# A minibinder against a cell division protein from Pseudomonadales

A tryptophan, the only one at the binding site, stood on a strand of our target, a cell division protein from Pseudomonadales (possibly just one domain of it). The rest of the site mixed hydrophobic and charged side chains across strands, helices and loops.

The target: MQYRSETMRPQLSLFEGMMAQRAMPFCAAPASVEPRPEYLSELSLSGNSEHCHLLLTPILRDLSEADDKRWLTLIAPPGSLSGNWLRDSGLNRQRVIVLHPRNDQSALELACKALGSGCSHTVITWQEKLSNAERNKLRAAASLGQAKGLNIRLGC

The starting binder, 67 residues long: SYYIVRELKKEIIKRLGLKDEDVEIEAYVNEANDSLIYLVEVVRNGIIRYPLLTLEEVIEYIEEGQQ

Computed backbone of the complex, before any changes:
């Protein structure tokens, strides 16, 4: 077993990459692209929980291993996608963050912040229903952060 | 934690010459590995930015912000 410290990420180049994409400190990547339909994908799965999880595993694994060095961000996944499931599913957890809204914040609000921050290549939401206005908010945030939104509905 | 967020906010305000109302920091538990991720919202010259950063990245940002 190799010795290493867990208190310091060796990814100074990742931090510099985020800064190099910005004209000013704390800048997200500039949003120069119009909001387009491809900024938000929607996926509906049906079947029992076990079947849905089997379908999700390769999708999430591939996203966690993307060439883009930014985060794969999951916003408020359902309880069946627990931390234990994430550990057992083979995701590259060093490239994944899983967040839940706090206080009076909605999952949509947190997702838009994650999308627009420029720090995530993909942000996954789990909303059963999205209005056209909500879809447009997600698309606009994804365009601003040069990211992709993915909303997954589980029929189970 | 709560007191860590308050101290980081004070340092950002001090180092970047900002006002208290221009900076907001929220800490989230990253349930993928039980670490903390900070949403750092900063308003500067009318521009709002809100990167998601690890603690190490926040500290590095504060240290690099001094010029």
């Amino acid at each position: 077993m190799q010795y290493r410290s867990e208190t310091m990420r060796p990814q100074l180049s990742l931090f510099e990459g985020m800064m190099a994409q910005r004209a000013m400190p704390f800048c997200a990547a500039p949003a120069s692209v119009e909001p387009r339909p491809e900024y938000l994908s929607e996926l509906s799965l049906s079947g029992n929980s076990e079947h849905c999880h089997l379908l999700l595993t390769p999708i999430l694994r591939d996203l966690s291993e993307a060439d883009d060095k930014r985060w794969l961000t999951l916003i408020a996944p359902p309880g069946s996608l627990s931390g234990n499931w994430l550990r057992d599913s083979g995701l590259n957890r060093q490239r994944v963050i899983v967040l839940h809204p706090r206080n009076d914040q909605s999952a949509l609000e947190l997702a838009c912040k994650a999308l627009g921050s420029g720090c995530s290549h993909t942000v996954i939401t789990w909303q059963e229903k999205l209005s056209n206005a909500e879809r447009n908010k997600l698309r606009a945030a994804a365009s601003l952060g040069q990211a992709k939104g993915l909303n997954i509905r589980l029929g189970c | 934690s709560y007191y860590i967020v308050r101290e980081l906010k004070k340092e950002i305000i001090k180092r970047l010459g900002l006002k208290d109302e221009d900076v907001e920091i929220e800490a989230y538990v990253n349930e993928a590995n039980d670490s903390l991720i900070y949403l750092v919202e900063v308003v500067r010259n009318g521009i709002i930015r809100y990167p998601l950063l690890t603690l190490e990245e926040v500290i590095e940002y504060i240290e690099e912000g001094q010029q």

Every structure and outcome here was a computer prediction of binding, and nothing was measured.

In the starting model, the binder's first strand and the following loop lay along target residues V96 to H100. Its other strands reached the target's W71 and the helix carrying K113, while its second helix met the target's F15. Each design made one substitution in the incumbent, the best binder so far, and was compared with it.

## 1. Position 48, isoleucine to threonine

The first design changed I to T at position 48, on the binder's third strand, and scored above the starting sequence. Isoleucine had made no consistent contact, and the smaller, more polar threonine only grazed the target's L144. So faint a touch hardly explained the gain, though the binder also shifted on the target. T48 was carried forward.

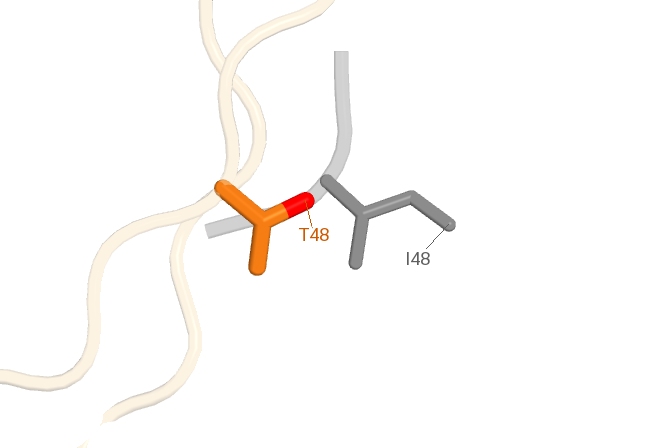
I to T at position 48, with the old side chain gray and the new one orange; target residues, blue in these close-ups, were too distant to draw. The close-ups each come from a single predicted structure, whose polar contacts are dashed; some don't hold up in repeat predictions, and the text doesn't count them.

## 2. Position 28, tyrosine to phenylalanine

Y to F at position 28, on the first strand, scored below the incumbent. Tyrosine had rested against the target's L99, R102 and L110 and hydrogen-bonded to its Q105. Phenylalanine kept the packing but, lacking the hydroxyl, lost the bond, and the binder moved. That suggested the polar tip mattered as well as the ring.

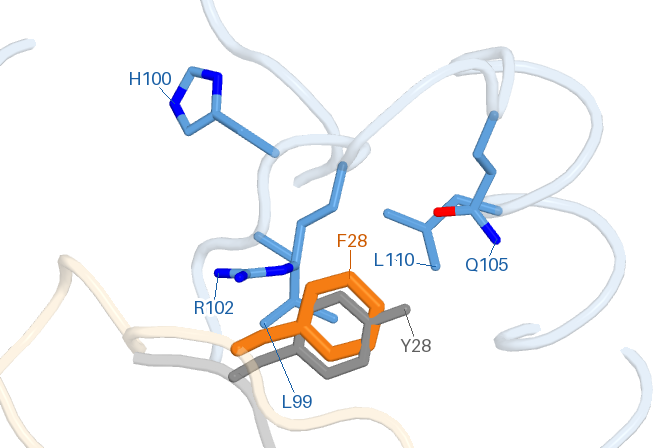
Y to F at position 28, beside target residues L99, R102, Q105 and L110.

## 3. Position 39, leucine to arginine

With L to R at position 39, on the second strand, the design scored far below the incumbent. Leucine had leaned on the target's K113, whose long carbon chain offers a greasy surface. Arginine still touched that lysine but brought a second positive charge close to it, so repulsion was the likely cost. The binder shifted, and its R49 lost contact with the target's M18.

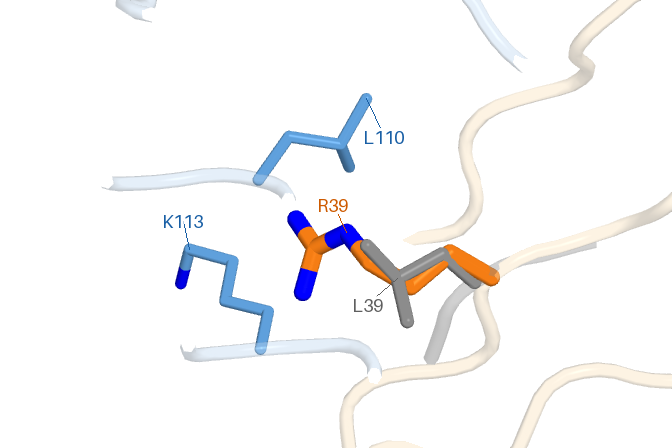
L to R at position 39, with target residues L110 and K113.

## 4. Position 28, tyrosine to histidine

Y to H at position 28 scored below the incumbent. Histidine retained tyrosine's packing against the target's L99, R102 and L110, but not its bond to Q105. Although histidine can hydrogen-bond, its shorter side chain probably could not reach. The binder also moved, drawing its Y50 away from the target's S117.

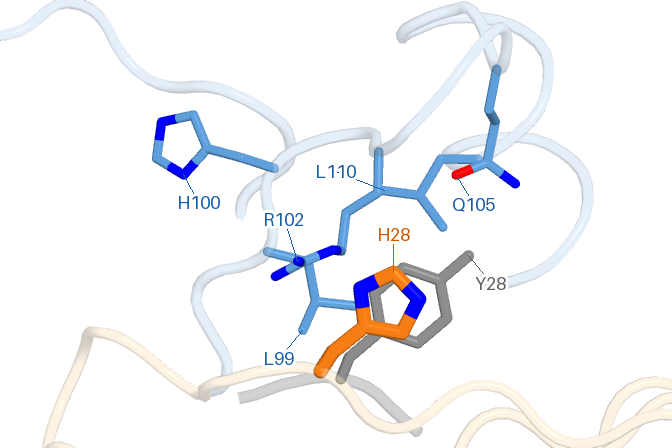
Y to H at position 28, among target residues L99, R102, Q105 and L110.

## 5. Position 32, alanine to glutamate

Changing A to E at position 32, in the loop after the first strand, gave a design that scored far below the incumbent. Alanine had touched the target's V96 and bonded through its backbone to R93. Glutamate traded both for packing and a salt bridge with R93.

The binder shifted and gained a little packing elsewhere, but its A27 and N30 lost hydrogen bonds to the target's R102 and V96, respectively, and its Y61 left the target's F15. One salt bridge apparently could not pay for that disruption.

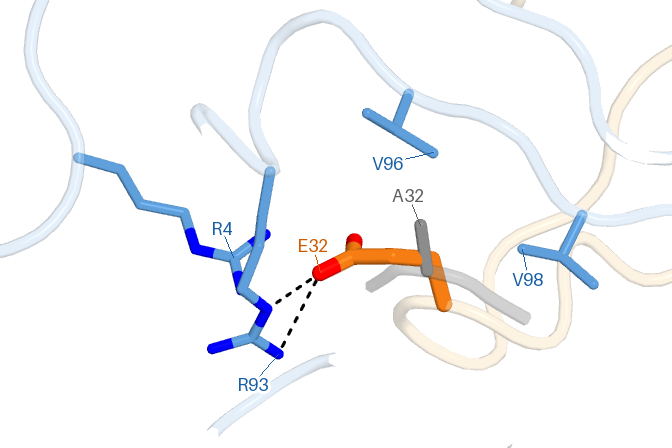
A to E at position 32, near target residues R93, V96 and V98.

## 6. Position 52, leucine to phenylalanine

L to F at position 52, on the third strand, scored below the incumbent. Leucine, which by then sat against the target's S117 and C119, gave way to a ring against L99 and A114. As the binder moved, its Y50 gained a bond to the backbone of the target's G116, but its L39 and R49 lost the target's K113 and M18. A broad, rigid ring seemed to suit this spot less well.

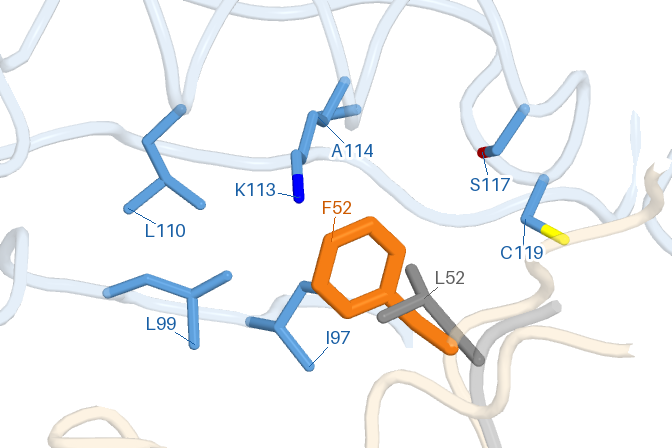
L to F at position 52, with target residues L99, A114, S117 and C119.

## 7. Position 32, alanine to phenylalanine

A to F at position 32 scored about level with the incumbent. Where alanine had packed only against the target's V96, the ring spread over L86, L91, R93, V96 and V98, and the backbone bond switched from R93 to R87. In the shifted complex, the binder's I37 gained the target's L99, while its N30 lost the bond to V96 and its R49 left M18.

Like glutamate, phenylalanine disturbed the loop's bonds, but here hydrophobic packing may have offset the loss. Alanine stayed.

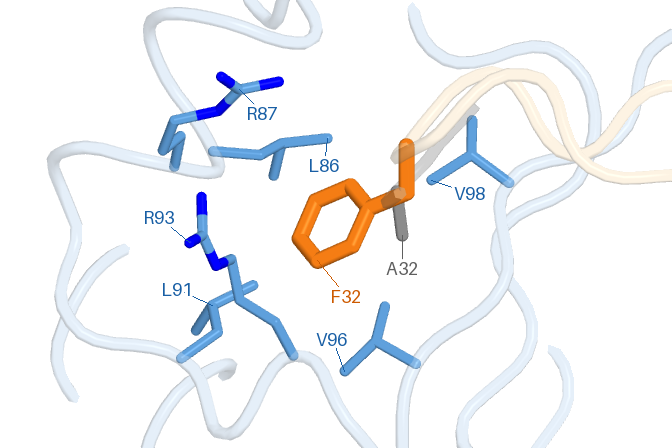
A to F at position 32, amid target residues L86, R87, L91, R93, V96 and V98.

## 8. Position 31, glutamate to isoleucine

The design with E to I at position 31, in the same loop, scored below the incumbent. Both residues packed against the target's V98 and made a main-chain bond with it. Glutamate also hydrogen-bonded to the target's H100, which isoleucine could merely touch. Losing that polar partner plausibly hurt, although the binder also shifted and its R49 lost the target's M18.

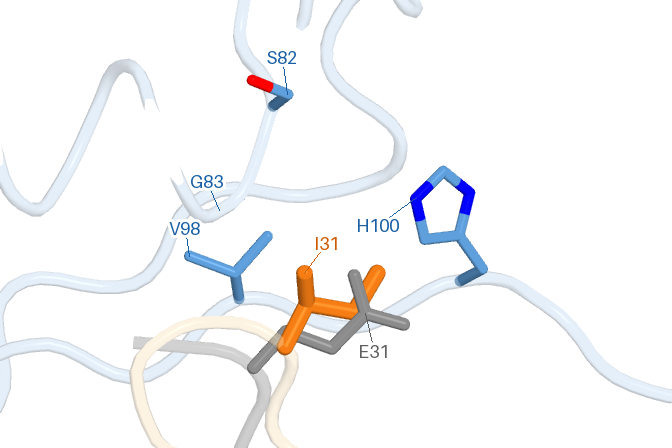
E to I at position 31, next to target residues V98 and H100.

## 9. Position 28, tyrosine to valine

For Y to V at position 28, the result was a score below the incumbent's. Valine only brushed the target's L99 and R102, missing L110 and Q105, and the binder's L39 lost the target's K113. Phenylalanine, histidine and valine had all given up the Q105 bond, which pointed to tyrosine's combination of reach and hydroxyl as the useful feature.

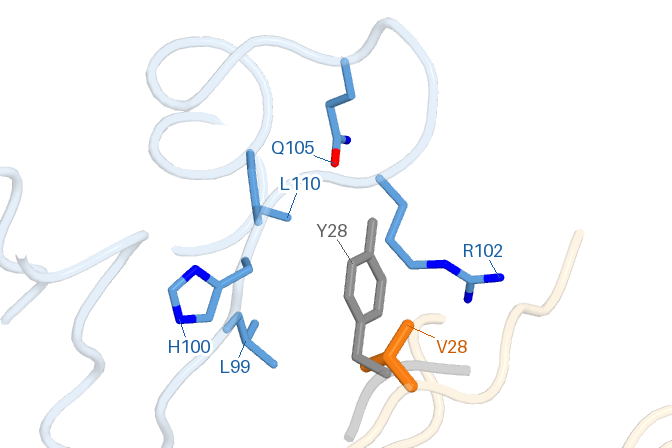
Y to V at position 28, facing target residues L99, R102, Q105 and L110.

## 10. Position 61, tyrosine to phenylalanine

Y to F at position 61, on the second helix, scored on a par with the incumbent. Either ring lay against the target's F15. This hydroxyl had no hydrogen bond to the target to lose, which probably explained why it was dispensable in this arrangement. The incumbent kept its tyrosine.

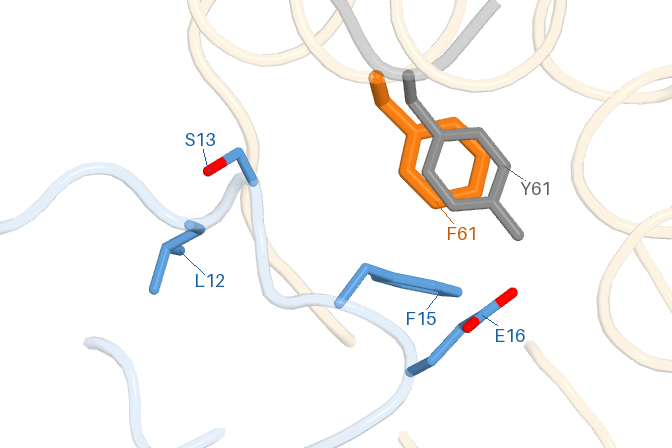
Y to F at position 61, alongside target residues L12, F15 and E16.

## 11. Position 49, arginine to lysine

Swapping R to K at position 49, on the third strand, produced a score below the incumbent's. Arginine had lain across the target's M18 and M19. With the binder shifted, lysine instead formed a salt bridge with the target's E16 and touched F26. The charge was unchanged, so arginine's value seemed to lie in covering the methionines with its long chain and flat tip.

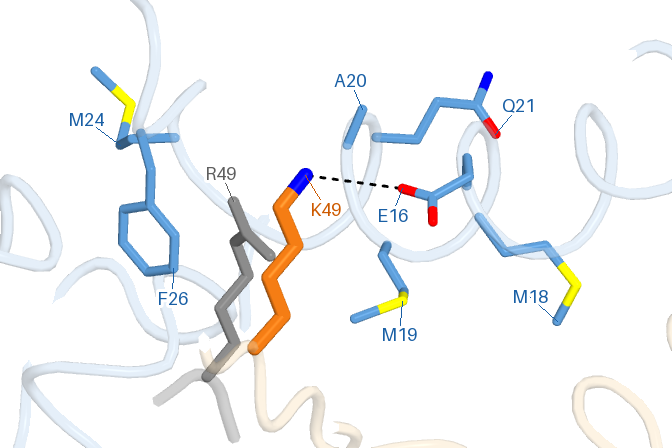
R to K at position 49, with target residues E16, M18, M19 and F26.

## 12. Position 56, glutamate to glutamine

E to Q at position 56, on the second helix, scored below the incumbent. Glutamate had just skimmed the target's M8, and its neutral counterpart made no lasting contact. The binder moved and its R49 lost the target's M18, but the local contacts offered little explanation.

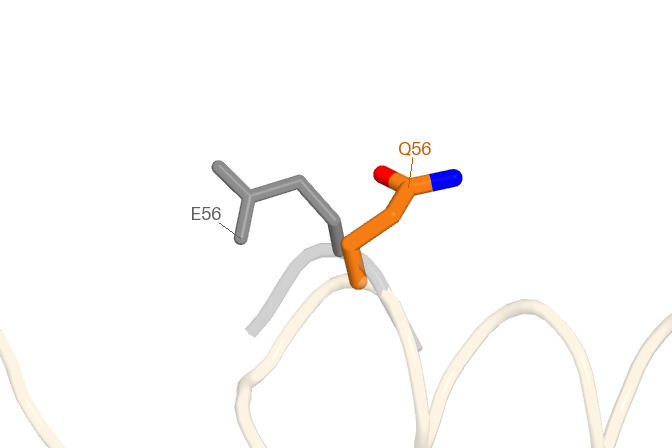
E to Q at position 56, with no target residue near enough to be drawn.

## 13. Position 41, glutamate to tryptophan

E to W at position 41, on the second strand, scored far below the incumbent. Glutamate had been only marginally in touch with the target's K113, and tryptophan found no stable partner. Removing a negative charge near that lysine may have contributed, but the contacts did not account for so large a drop.

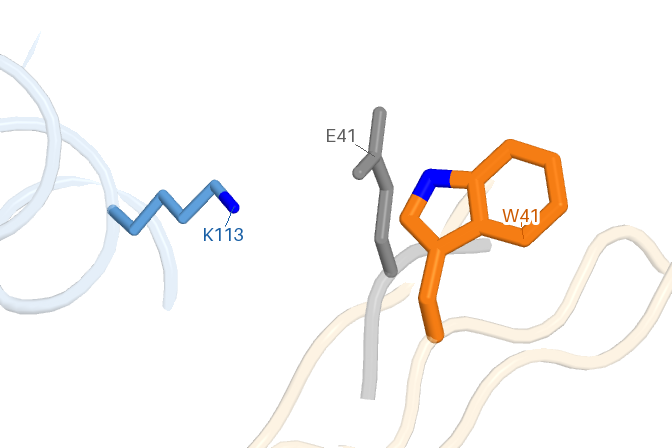
E to W at position 41, near the target's K113.

## 14. Position 49, arginine to methionine

After R to M at position 49, the design scored below the incumbent. Methionine kept arginine's contact with the target's M18 but exchanged M19 for L14, and the binder's N30 lost its bond to the target's V96. Neither lysine's charge nor methionine's greasiness had sufficed, perhaps because only arginine spanned both target methionines.

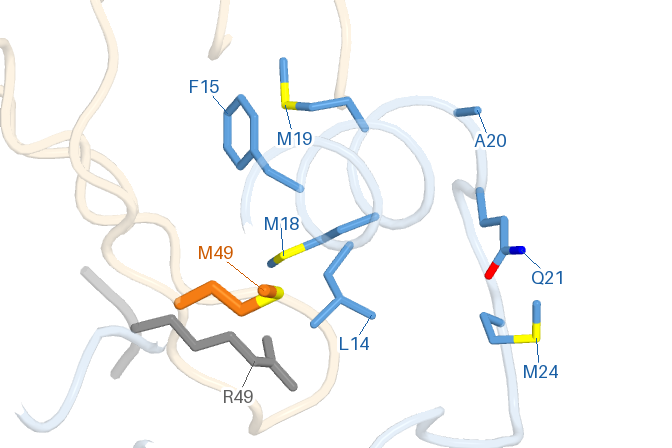
R to M at position 49, beside target residues L14, M18 and M19.

## 15. Position 51, proline to alanine

P to A at position 51, on the third strand, scored above the incumbent. Both residues packed against the target's F15, but the binder settled differently. Its V40 now met F15, while its Y61 moved from F15 to the target's E16. Proline restricts the backbone and lacks the amide hydrogen that strands use for pairing, so alanine may have let the sheet fit more comfortably. This design, carrying T48 and A51, became the incumbent.

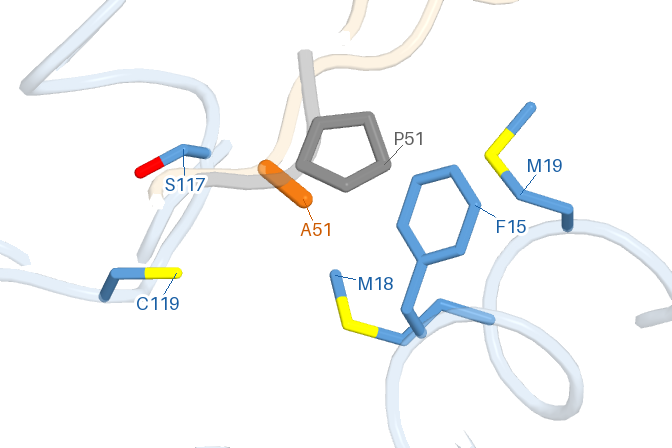
P to A at position 51, with target residues F15, M18 and M19.

## 16. Position 52, leucine to tyrosine

L to Y at position 52 scored far below the new incumbent. Leucine had been touching the target's A114 and C119. Tyrosine kept both and added I97 and L99, while the binder's L53 and Y61 gained the target's F15. More contact was therefore no guarantee. As with phenylalanine, the ring may have been too bulky, and a hydroxyl among hydrophobic neighbors could have added a penalty.

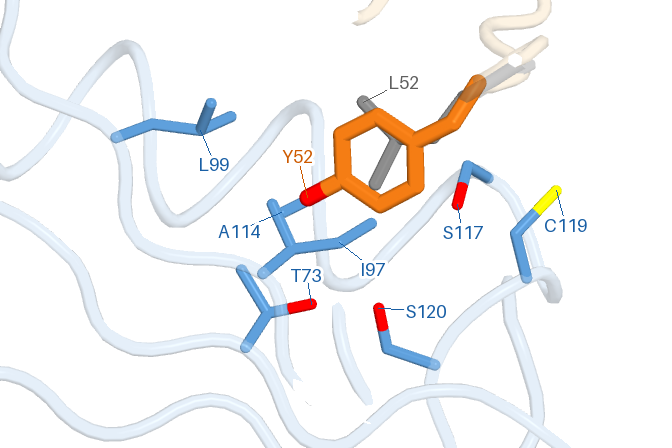
L to Y at position 52, among target residues I97, L99, A114 and C119.

## 17. Position 57, glutamate to tyrosine

With E to Y at position 57, on the second helix, the design scored about even with the incumbent. Glutamate had lightly touched the target's R9, Q11 and L12. Tyrosine packed more fully against Q11 and L12, and the binder's L53 gained the target's F15. Extra packing at this edge apparently bought little, and glutamate remained.

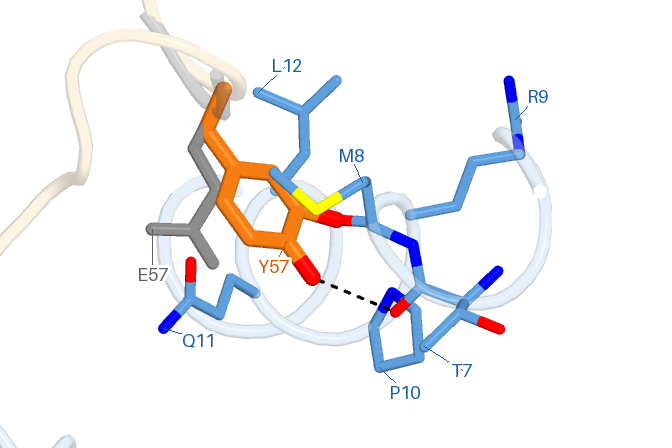
E to Y at position 57, by target residues R9, Q11 and L12.

## 18. Position 26, glutamate to glutamine

E to Q at position 26, on the first strand, scored much the same as the incumbent. Glutamate had packed against the target's R102 and formed a salt bridge with it, whereas glutamine only grazed R102 and N103.

As the binder shifted, its E41 gained a salt bridge with the target's K113, and its Y61 traded the target's L12 for F15. Its R15 and R44 lost their links to the target's E16 and M19. Gains and losses may have canceled, and the substitution was not kept.

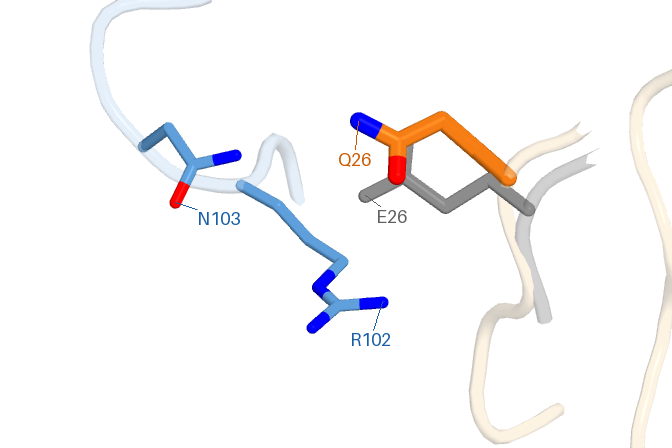
E to Q at position 26, with target residues R102 and N103.

## What the predictions favored

The best design was the fifteenth, combining I to T at position 48 with P to A at position 51. It scored far above the start, with a confidently predicted interface.

Its sequence: SYYIVRELKKEIIKRLGLKDEDVEIEAYVNEANDSLIYLVEVVRNGITRYALLTLEEVIEYIEEGQQ

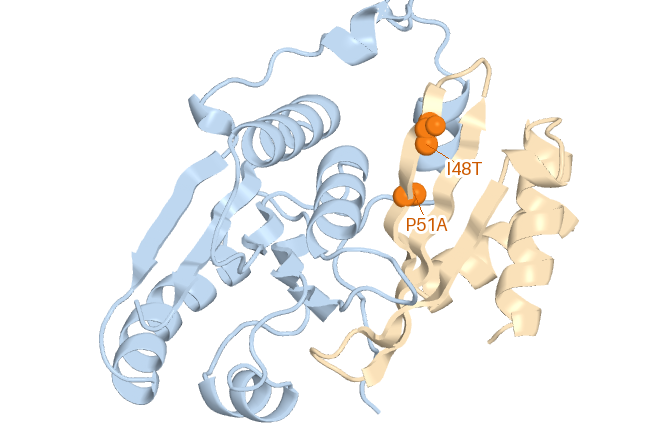
The final complex, with the target pale blue, the binder pale orange and the side chains changed from the start as orange spheres.

Along the target's V96 to Q105 stretch, the predictions favored precise hydrogen bonding. Binder position 28 preferred tyrosine, packed against L99, R102 and L110 and bonded to Q105, and position 31 preferred glutamate, bonded to H100. The binder's N30, never varied, bonded to the target backbone. Position 32 accepted alanine or phenylalanine, but glutamate fared badly.

Near the target's K113 and A114, the predictions favored leucine at binder positions 39 and 52 and glutamate over tryptophan at 41. Over the target's F15, M18 and M19, they favored alanine at binder position 51 and arginine at 49, with V40 and V42 adding packing. Threonine at 48 and glutamate at 56 were preferred for unclear reasons, while positions 26, 57 and 61 tolerated the substitutions tried.

The choices to avoid, by these predictions, were a positive charge facing the target's K113, an aromatic ring at binder position 52, proline at 51, and new salt bridges or extra packing bought at the expense of existing hydrogen bonds and fit.